The target was a DUF6292 domain-containing protein from Amycolatopsis, possibly a single domain of it. Its site was a surface of strands bearing aromatic and aliphatic side chains, bordered by loops and several acidic residues.

Target sequence: MFPNPGLDPQSRPARGLRRYIGLVEEELGLSGHGSFVQLDAPLSAYLAIDGHVPAFPDRDVALLWDERYGWSLAVEARCGEDLLVLAYLGGQVAPAPRVVAAFVRRALAGEAAGTPEPEVLPAPDLHDELGAYAPVAEKLLAAG

Starting minibinder, 63 residues: MRRRERLRRRALRVAEEEQEVFDEILTENGDGNEELKTAIYLSIMALHRGIRTGDYAFLADFQ

The predicted pose of the binder on its target:
Amino acid sequence: MFPNPGLDPQSRPARGLRRYIGLVEEELGLSGHGSFVQLDAPLSAYLAIDGHVPAFPDRDVALLWDERYGWSLAVEARCGEDLLVLAYLGGQVAPAPRVVAAFVRRALAGEAAGTPEPEVLPAPDLHDELGAYAPVAEKLLAAG
Amino acid sequence: MRRRERLRRRALRVAEEEQEVFDEILTENGDGNEELKTAIYLSIMALHRGIRTGDYAFLADFQ
């Protein structure tokens, strides 16, 4: 099964995805330079997390997003040779940023968060949902 | 003080440039290749760790 086509970097959904990722960073108190967004299919993002999971106190933590599986939390493994996904948020692919932040904070606190197994999440309107996050400075909104 | 800020700015530019390179590599080779995507995320993680902690030793690998 071929996933959705990639996005034009200047398209409304692409600008929306970048803004959405930025809002998640703000909710977590992260700097804006700790993320990587991929616009080719599958749409993906990586965010560096400053904290540690109690079960792996000496390993860097990554927050991952994928248009198929949504958000997940991972730690580096095998001396930096691998990523081990510990939990998937589930539910919506692109839930409100505060929902994502709560998931991360619970995991960093050592609480049960999400599920250990991936599940493809239905998101037929994902591009429209992402587009709603795009900056509103365009002249089209002023005409409205 | 000024030297440390210049090093930080250079490190951010290097990280941004490397992300562009990584994006191109994934576009050309990485569709469905989870191993390559994982390797790239690990590389980005290491660059950002240096920036977050102020450890710019990685700059010695760039010109």

All structures and binding outcomes here were computed, and none was measured. The binder's first helix ran past target His33, Phe36 and Asp40, while its second covered target Tyr46 and Leu83 and reached Asp60. Each trial was made on the reference, meaning the best design up to that point, and compared with it.

The first swap, R49N, replaced a second-helix arginine that lay against target Asp60 and formed a salt bridge with it. It weakened predicted binding. The variant could not be placed reliably on the target, plausibly because a short, neutral asparagine could not keep the charge pair.

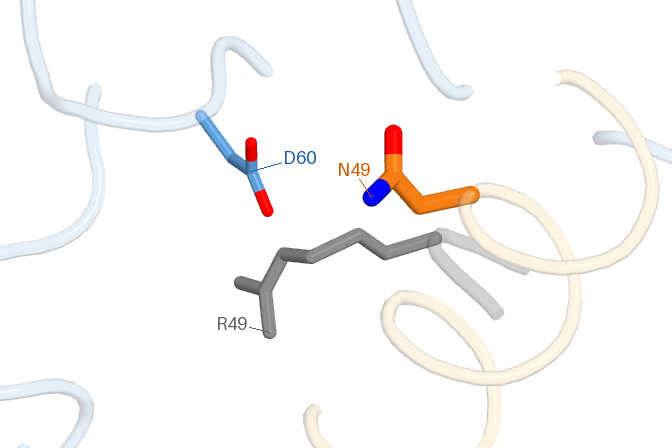
R49N overlaid on the reference pose, with the old side chain in gray, the new one in orange and target Asp60 in blue. Throughout, dashed lines are the polar contacts of just the one model drawn; a bond that most other predictions lack is treated as absent in the text.

L42N changed a second-helix leucine that rested on the target stretch from Gly80 to Leu83. The variant behaved as a compromised binder in the model. Its position was uncertain, but an amide probably suited this spot less because burying it means stripping away water.

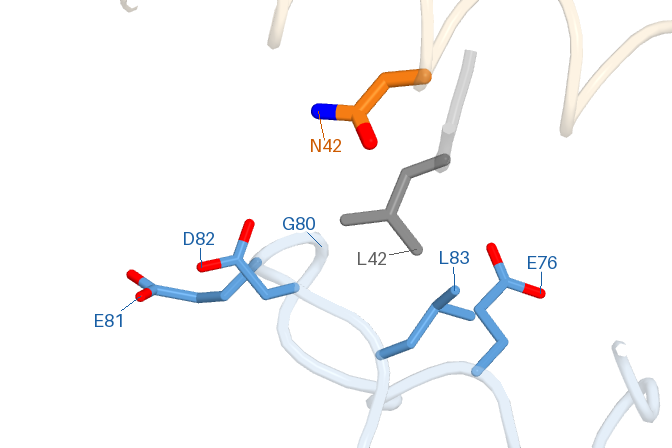
L42N beside target Glu76 and the stretch from Gly80 to Leu83.

L12Y+I51R altered binder Leu12, which touched target His33 from the first helix, and binder Ile51, which had no consistent partner. Binding dropped, per the model. No dependable arrangement emerged, and the cost could not be assigned to either swap.

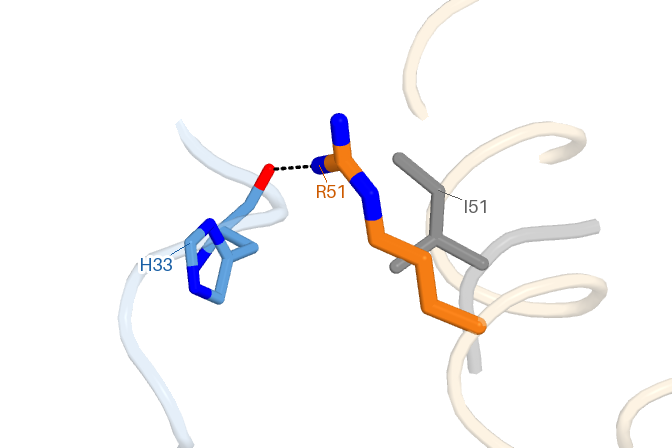
The I51R swap, shown with target His33.

K37A trimmed a second-helix lysine that sat near the like-charged target Arg68. The computed verdict was that it destabilized binding, and the complex was left poorly defined. Removing a repulsion might have been expected to help, so the contacts did not explain this result.

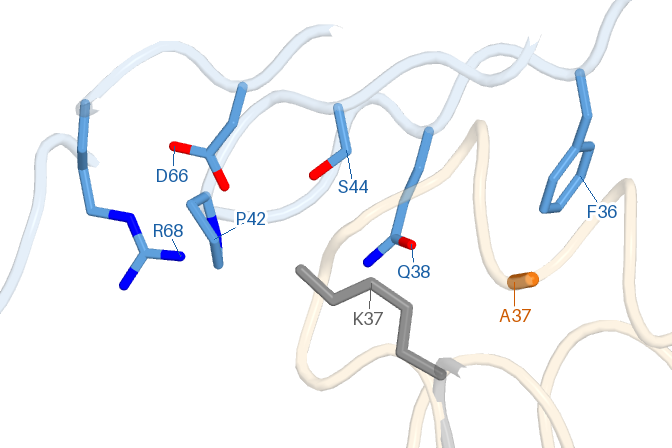
K37A on the reference pose, with target residues including Ser44, Asp66 and Arg68.

Y41E+M45Q changed the middle of the second helix. Binder Tyr41 had lain against target Phe36, Tyr46, Leu64 and Leu83, and binder Met45 against target Tyr46, Asp60, Ala62 and Glu76. The pair weakened predicted affinity and gave no trustworthy placement. Polar groups probably fitted this largely hydrophobic patch badly, though the two effects were not separated.

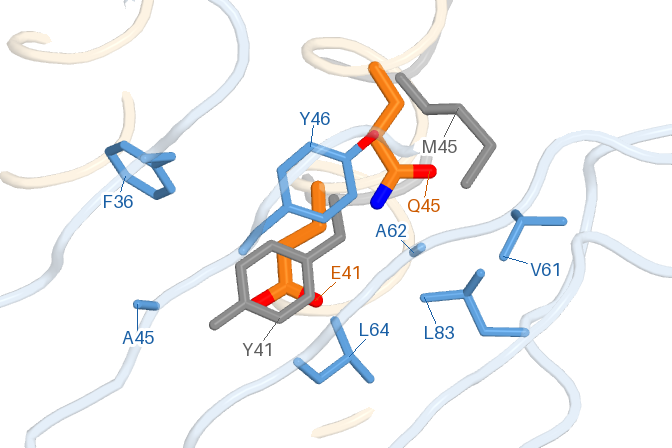
Y41E+M45Q on the reference pose, with target residues including Phe36, Tyr46, Leu64 and Leu83.

L12F+L26Q replaced two first-helix leucines, one touching target His33 and the other target Phe36 and Gln38. The variant was predicted to bind less avidly than the reference. Its contacts could not be read with confidence, and either added bulk at binder position 12 or lost nonpolar surface at 26 could have been responsible.

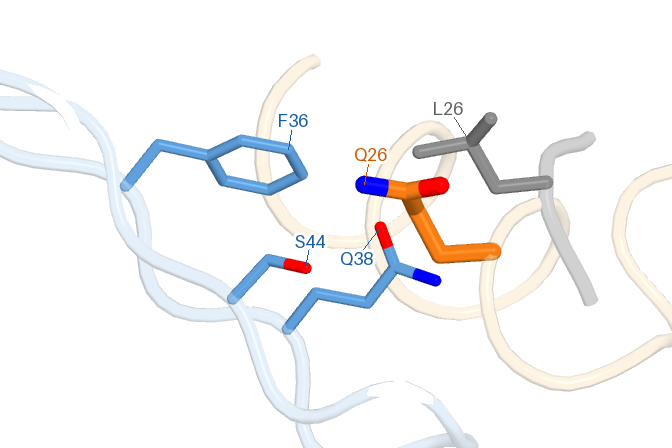
L26Q on the reference pose, near target Phe36, Gln38 and Ser44.

D31G removed the side chain of a binder loop aspartate that only grazed target Ala41. It improved predicted binding and was carried forward. Gly31 made light contact with target Asp40, Ala41 and Pro42. The gain may have come from removing a negative charge near target Asp40, or from glycine letting the loop turn more easily.

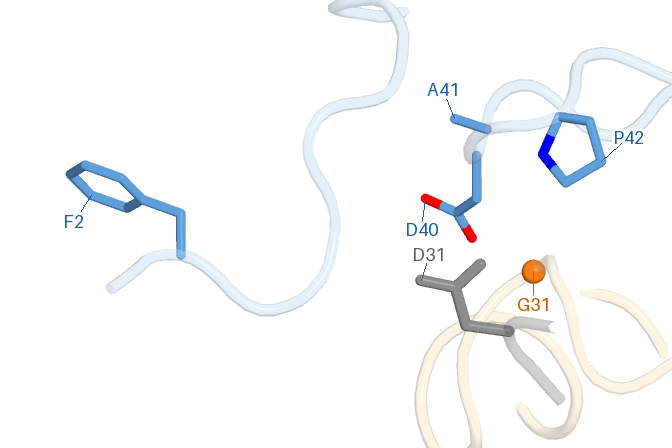
D31G with target Phe2, Asp40, Ala41 and Pro42.

H48Y enlarged a second-helix histidine that lay against target His33 and Gly34 and hydrogen-bonded to the former's backbone. The variant was modelled as a severely compromised binder. It found no settled position, suggesting that tyrosine could not reproduce histidine's fit and polar contact at this loop.

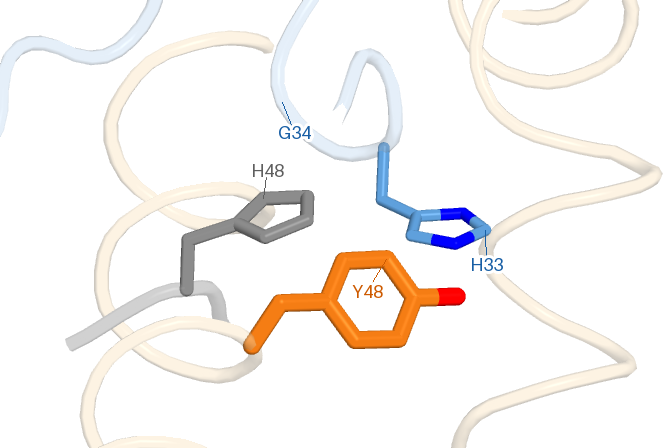
H48Y on the reference pose, beside target His33 and Gly34.

G32M+H48S shrank the same histidine and replaced binder Gly32, a loop residue that brushed target Ala41 and Pro42. Modelled binding fell, and the placement was unreliable. Serine may have been too short to stand in for histidine, but losing the loop glycine could also have mattered.

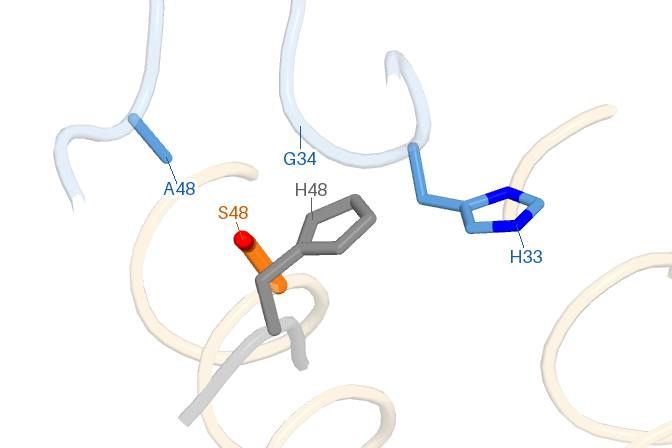
H48S with target His33, Gly34 and Ala48.

I44L exchanged isomers at a second-helix position facing target Phe36 and Tyr46. The prediction judged it strongly stabilizing for binding, and it joined D31G in the reference. Leu44 kept both aromatic partners, while binder Leu42 gained contact with target Glu76, and binder Met45 with target Val61 and Leu83. Moving the side-chain branch away from the backbone probably let the helix seat more snugly.

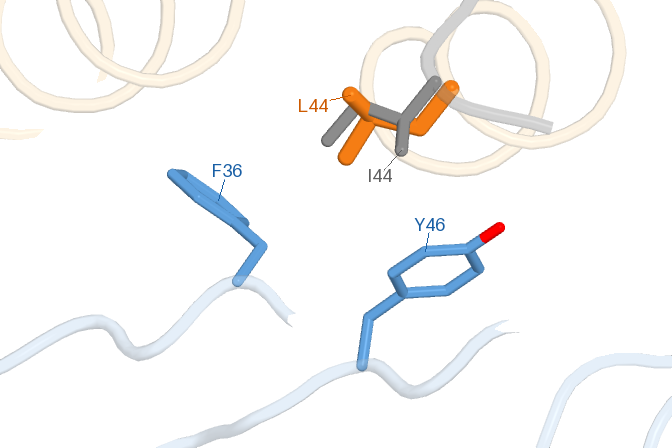
I44L against target Phe36 and Tyr46.

L44F put a ring in place of that leucine, next to target Phe36 and Tyr46. It greatly weakened predicted affinity. Phe44 still met both, but the binder shifted, its Gln19 losing a hydrogen bond to the target Ser35 backbone and its Leu42 losing target Glu76. The space appeared to suit leucine's shape better than isoleucine's, with too little room for phenylalanine.

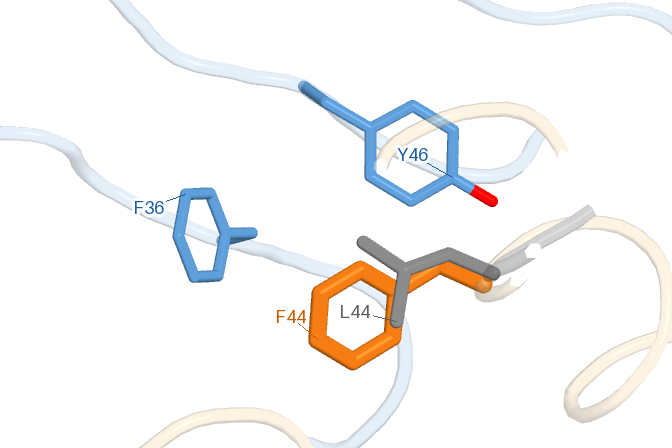
L44F against target Phe36 and Tyr46.

Y41F removed the hydroxyl from binder Tyr41, whose partners were target Phe36, Tyr46, Leu64 and Leu83. The variant was expected to bind far less avidly than the reference. The ring kept those partners, and the backbone of binder Met45 gained a hydrogen bond to target Tyr46. However, binder His48 lost its hydrogen bond to that tyrosine, and binder Leu42 parted from target Glu76. The hydroxyl may have helped position the helix, though the ring's own contacts did not explain so large a loss.

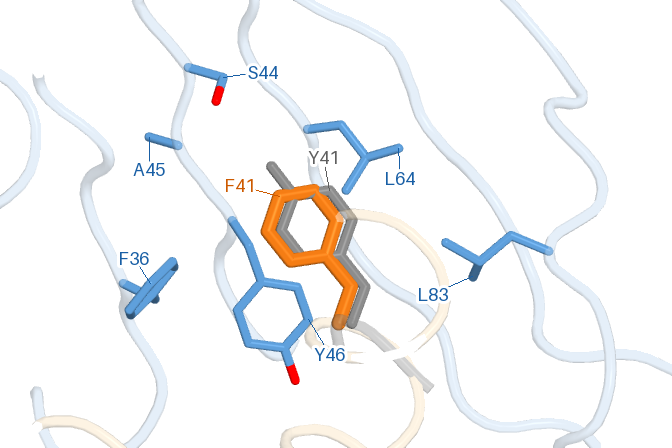
Y41F among target residues including Phe36, Tyr46, Leu64 and Leu83.

L12N+T38L changed binder Leu12, next to target His33, and second-helix Thr38, next to target Leu83. Binding dropped sharply, per the model, with no credible docking. Lost nonpolar contact at the first position or crowding at the second could have been the cause.

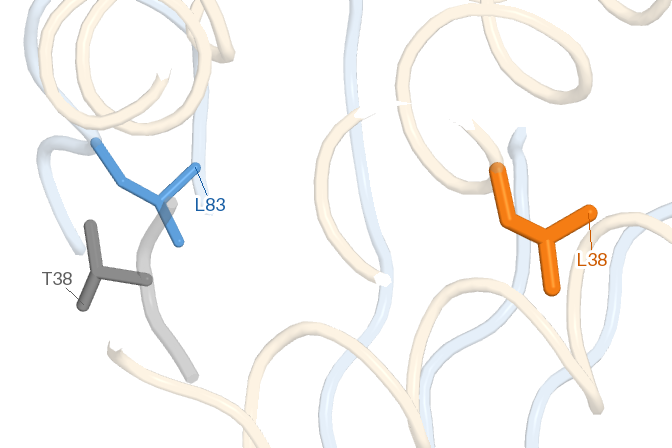
T38L on the reference pose, beside target Leu83.

K37L+Y41I replaced binder Lys37, by then hydrogen-bonded to target Ser44, and binder Tyr41, still on target Phe36, Tyr46, Leu64 and Leu83. The change was computed to be strongly destabilizing for binding. The bound geometry was unresolved. Leucine could not supply the side-chain hydrogen bond and isoleucine lacked the broad ring, so either may have contributed.

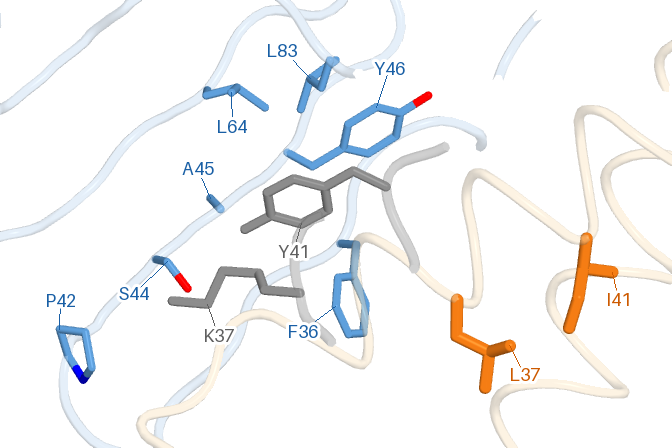
K37L+Y41I on the reference pose, with target residues including Phe36, Ser44 and Tyr46.

A15L+Q19K altered the first helix, where Ala15 had no regular target contact and Gln19 touched target Phe36 while hydrogen-bonding to the backbone of target His33 and Ser35. The pair improved predicted affinity, and both swaps entered the reference. Leu15 reached target His33, and Lys19 kept the glutamine's contacts. The added packing was a plausible reason, as was a positive charge near an acidic site, but neither swap was tested alone.

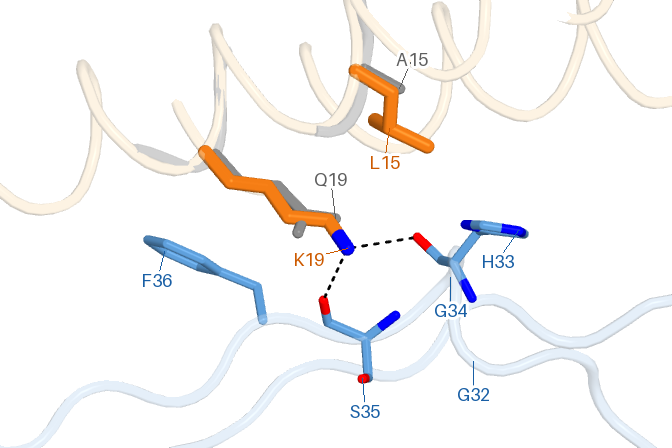
A15L+Q19K along the target stretch from Gly32 to Phe36.

M45F replaced binder Met45, which nestled among target Tyr46, Asp60, Val61, Ala62, Glu76 and Leu83. The variant was predicted to bind much less avidly than the reference. Phe45 retained those neighbours, reached target Val75 and made a backbone hydrogen bond to target Tyr46, so the contacts did not account for the loss. A rigid ring may have fitted less comfortably than flexible methionine.

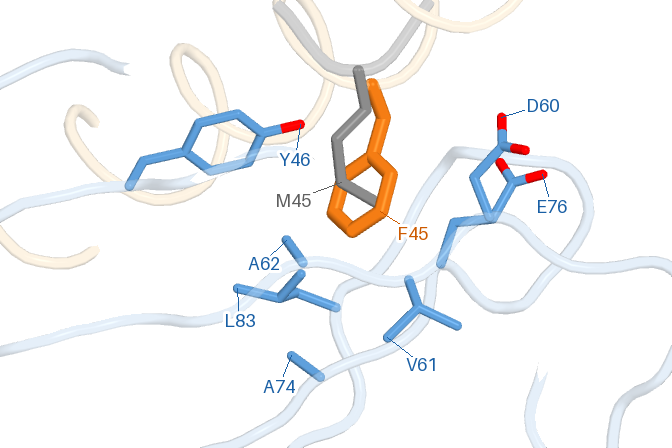
M45F among target residues including Tyr46, Val61, Ala62 and Leu83.

R49D reversed the charge of binder Arg49, the salt-bridge partner of target Asp60. It greatly weakened predicted binding and left the binder without a reliable placement. Repulsion between the aspartates was a likely cause, and together with R49N the result suggested a need for a long, positive side chain here.

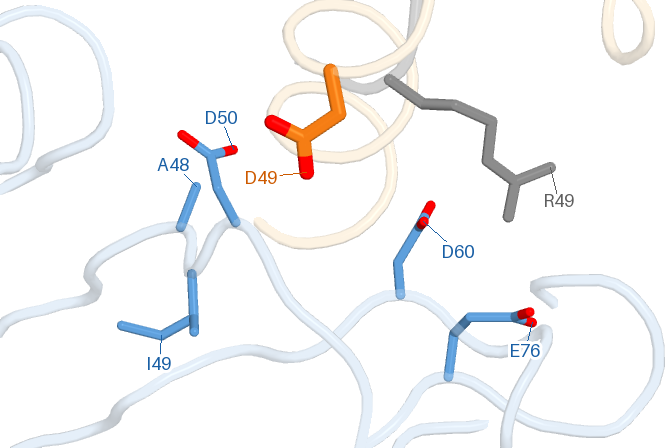
R49D on the reference pose, with target residues including Asp50, Asp60 and Glu76.

The best design overall was A15L+Q19K+D31G+I44L. It had a confidently modelled interface and was predicted to bind far better than the start.

Final sequence: MRRRERLRRRALRVLEEEKEVFDEILTENGGGNEELKTAIYLSLMALHRGIRTGDYAFLADFQ

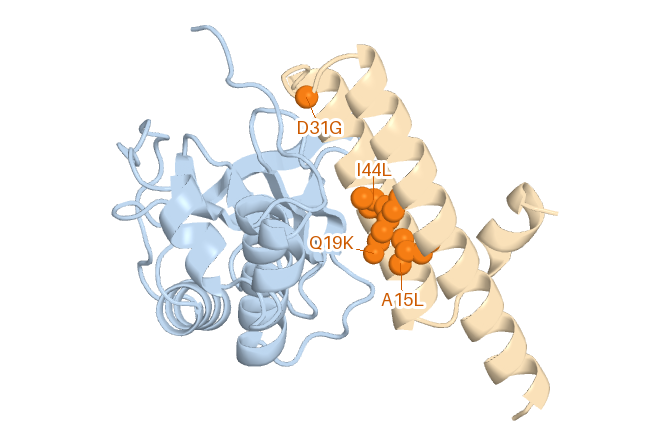
The whole final complex, with the target in pale blue, the binder in pale orange and side chains that differ from the start as orange spheres.

For this target, the predictions favored a closely fitted hydrophobic centre over its Phe36, Tyr46 and Leu83. On the binder, that meant tyrosine with its hydroxyl at 41, leucine at 42 and 44, and flexible methionine at 45. Around the centre they favored arginine at 49 facing target Asp60, lysine at 37 near target Ser44, and glycine at loop position 31. Histidine was preferred at binder position 48, where in the final model it touched target Ala48 and hydrogen-bonded to target Asp50. Support for first-helix leucines at 12, 15 and 26, and for lysine at 19 as a donor to the target backbone, came only from paired swaps.

The predictions argued against phenylalanine at binder positions 41, 44 and 45, tyrosine at 48, polar replacements in the hydrophobic centre, and a short neutral or, especially, an acidic residue at 49. Side chains of suitable shape and charge fared better than those that merely touched more of the target.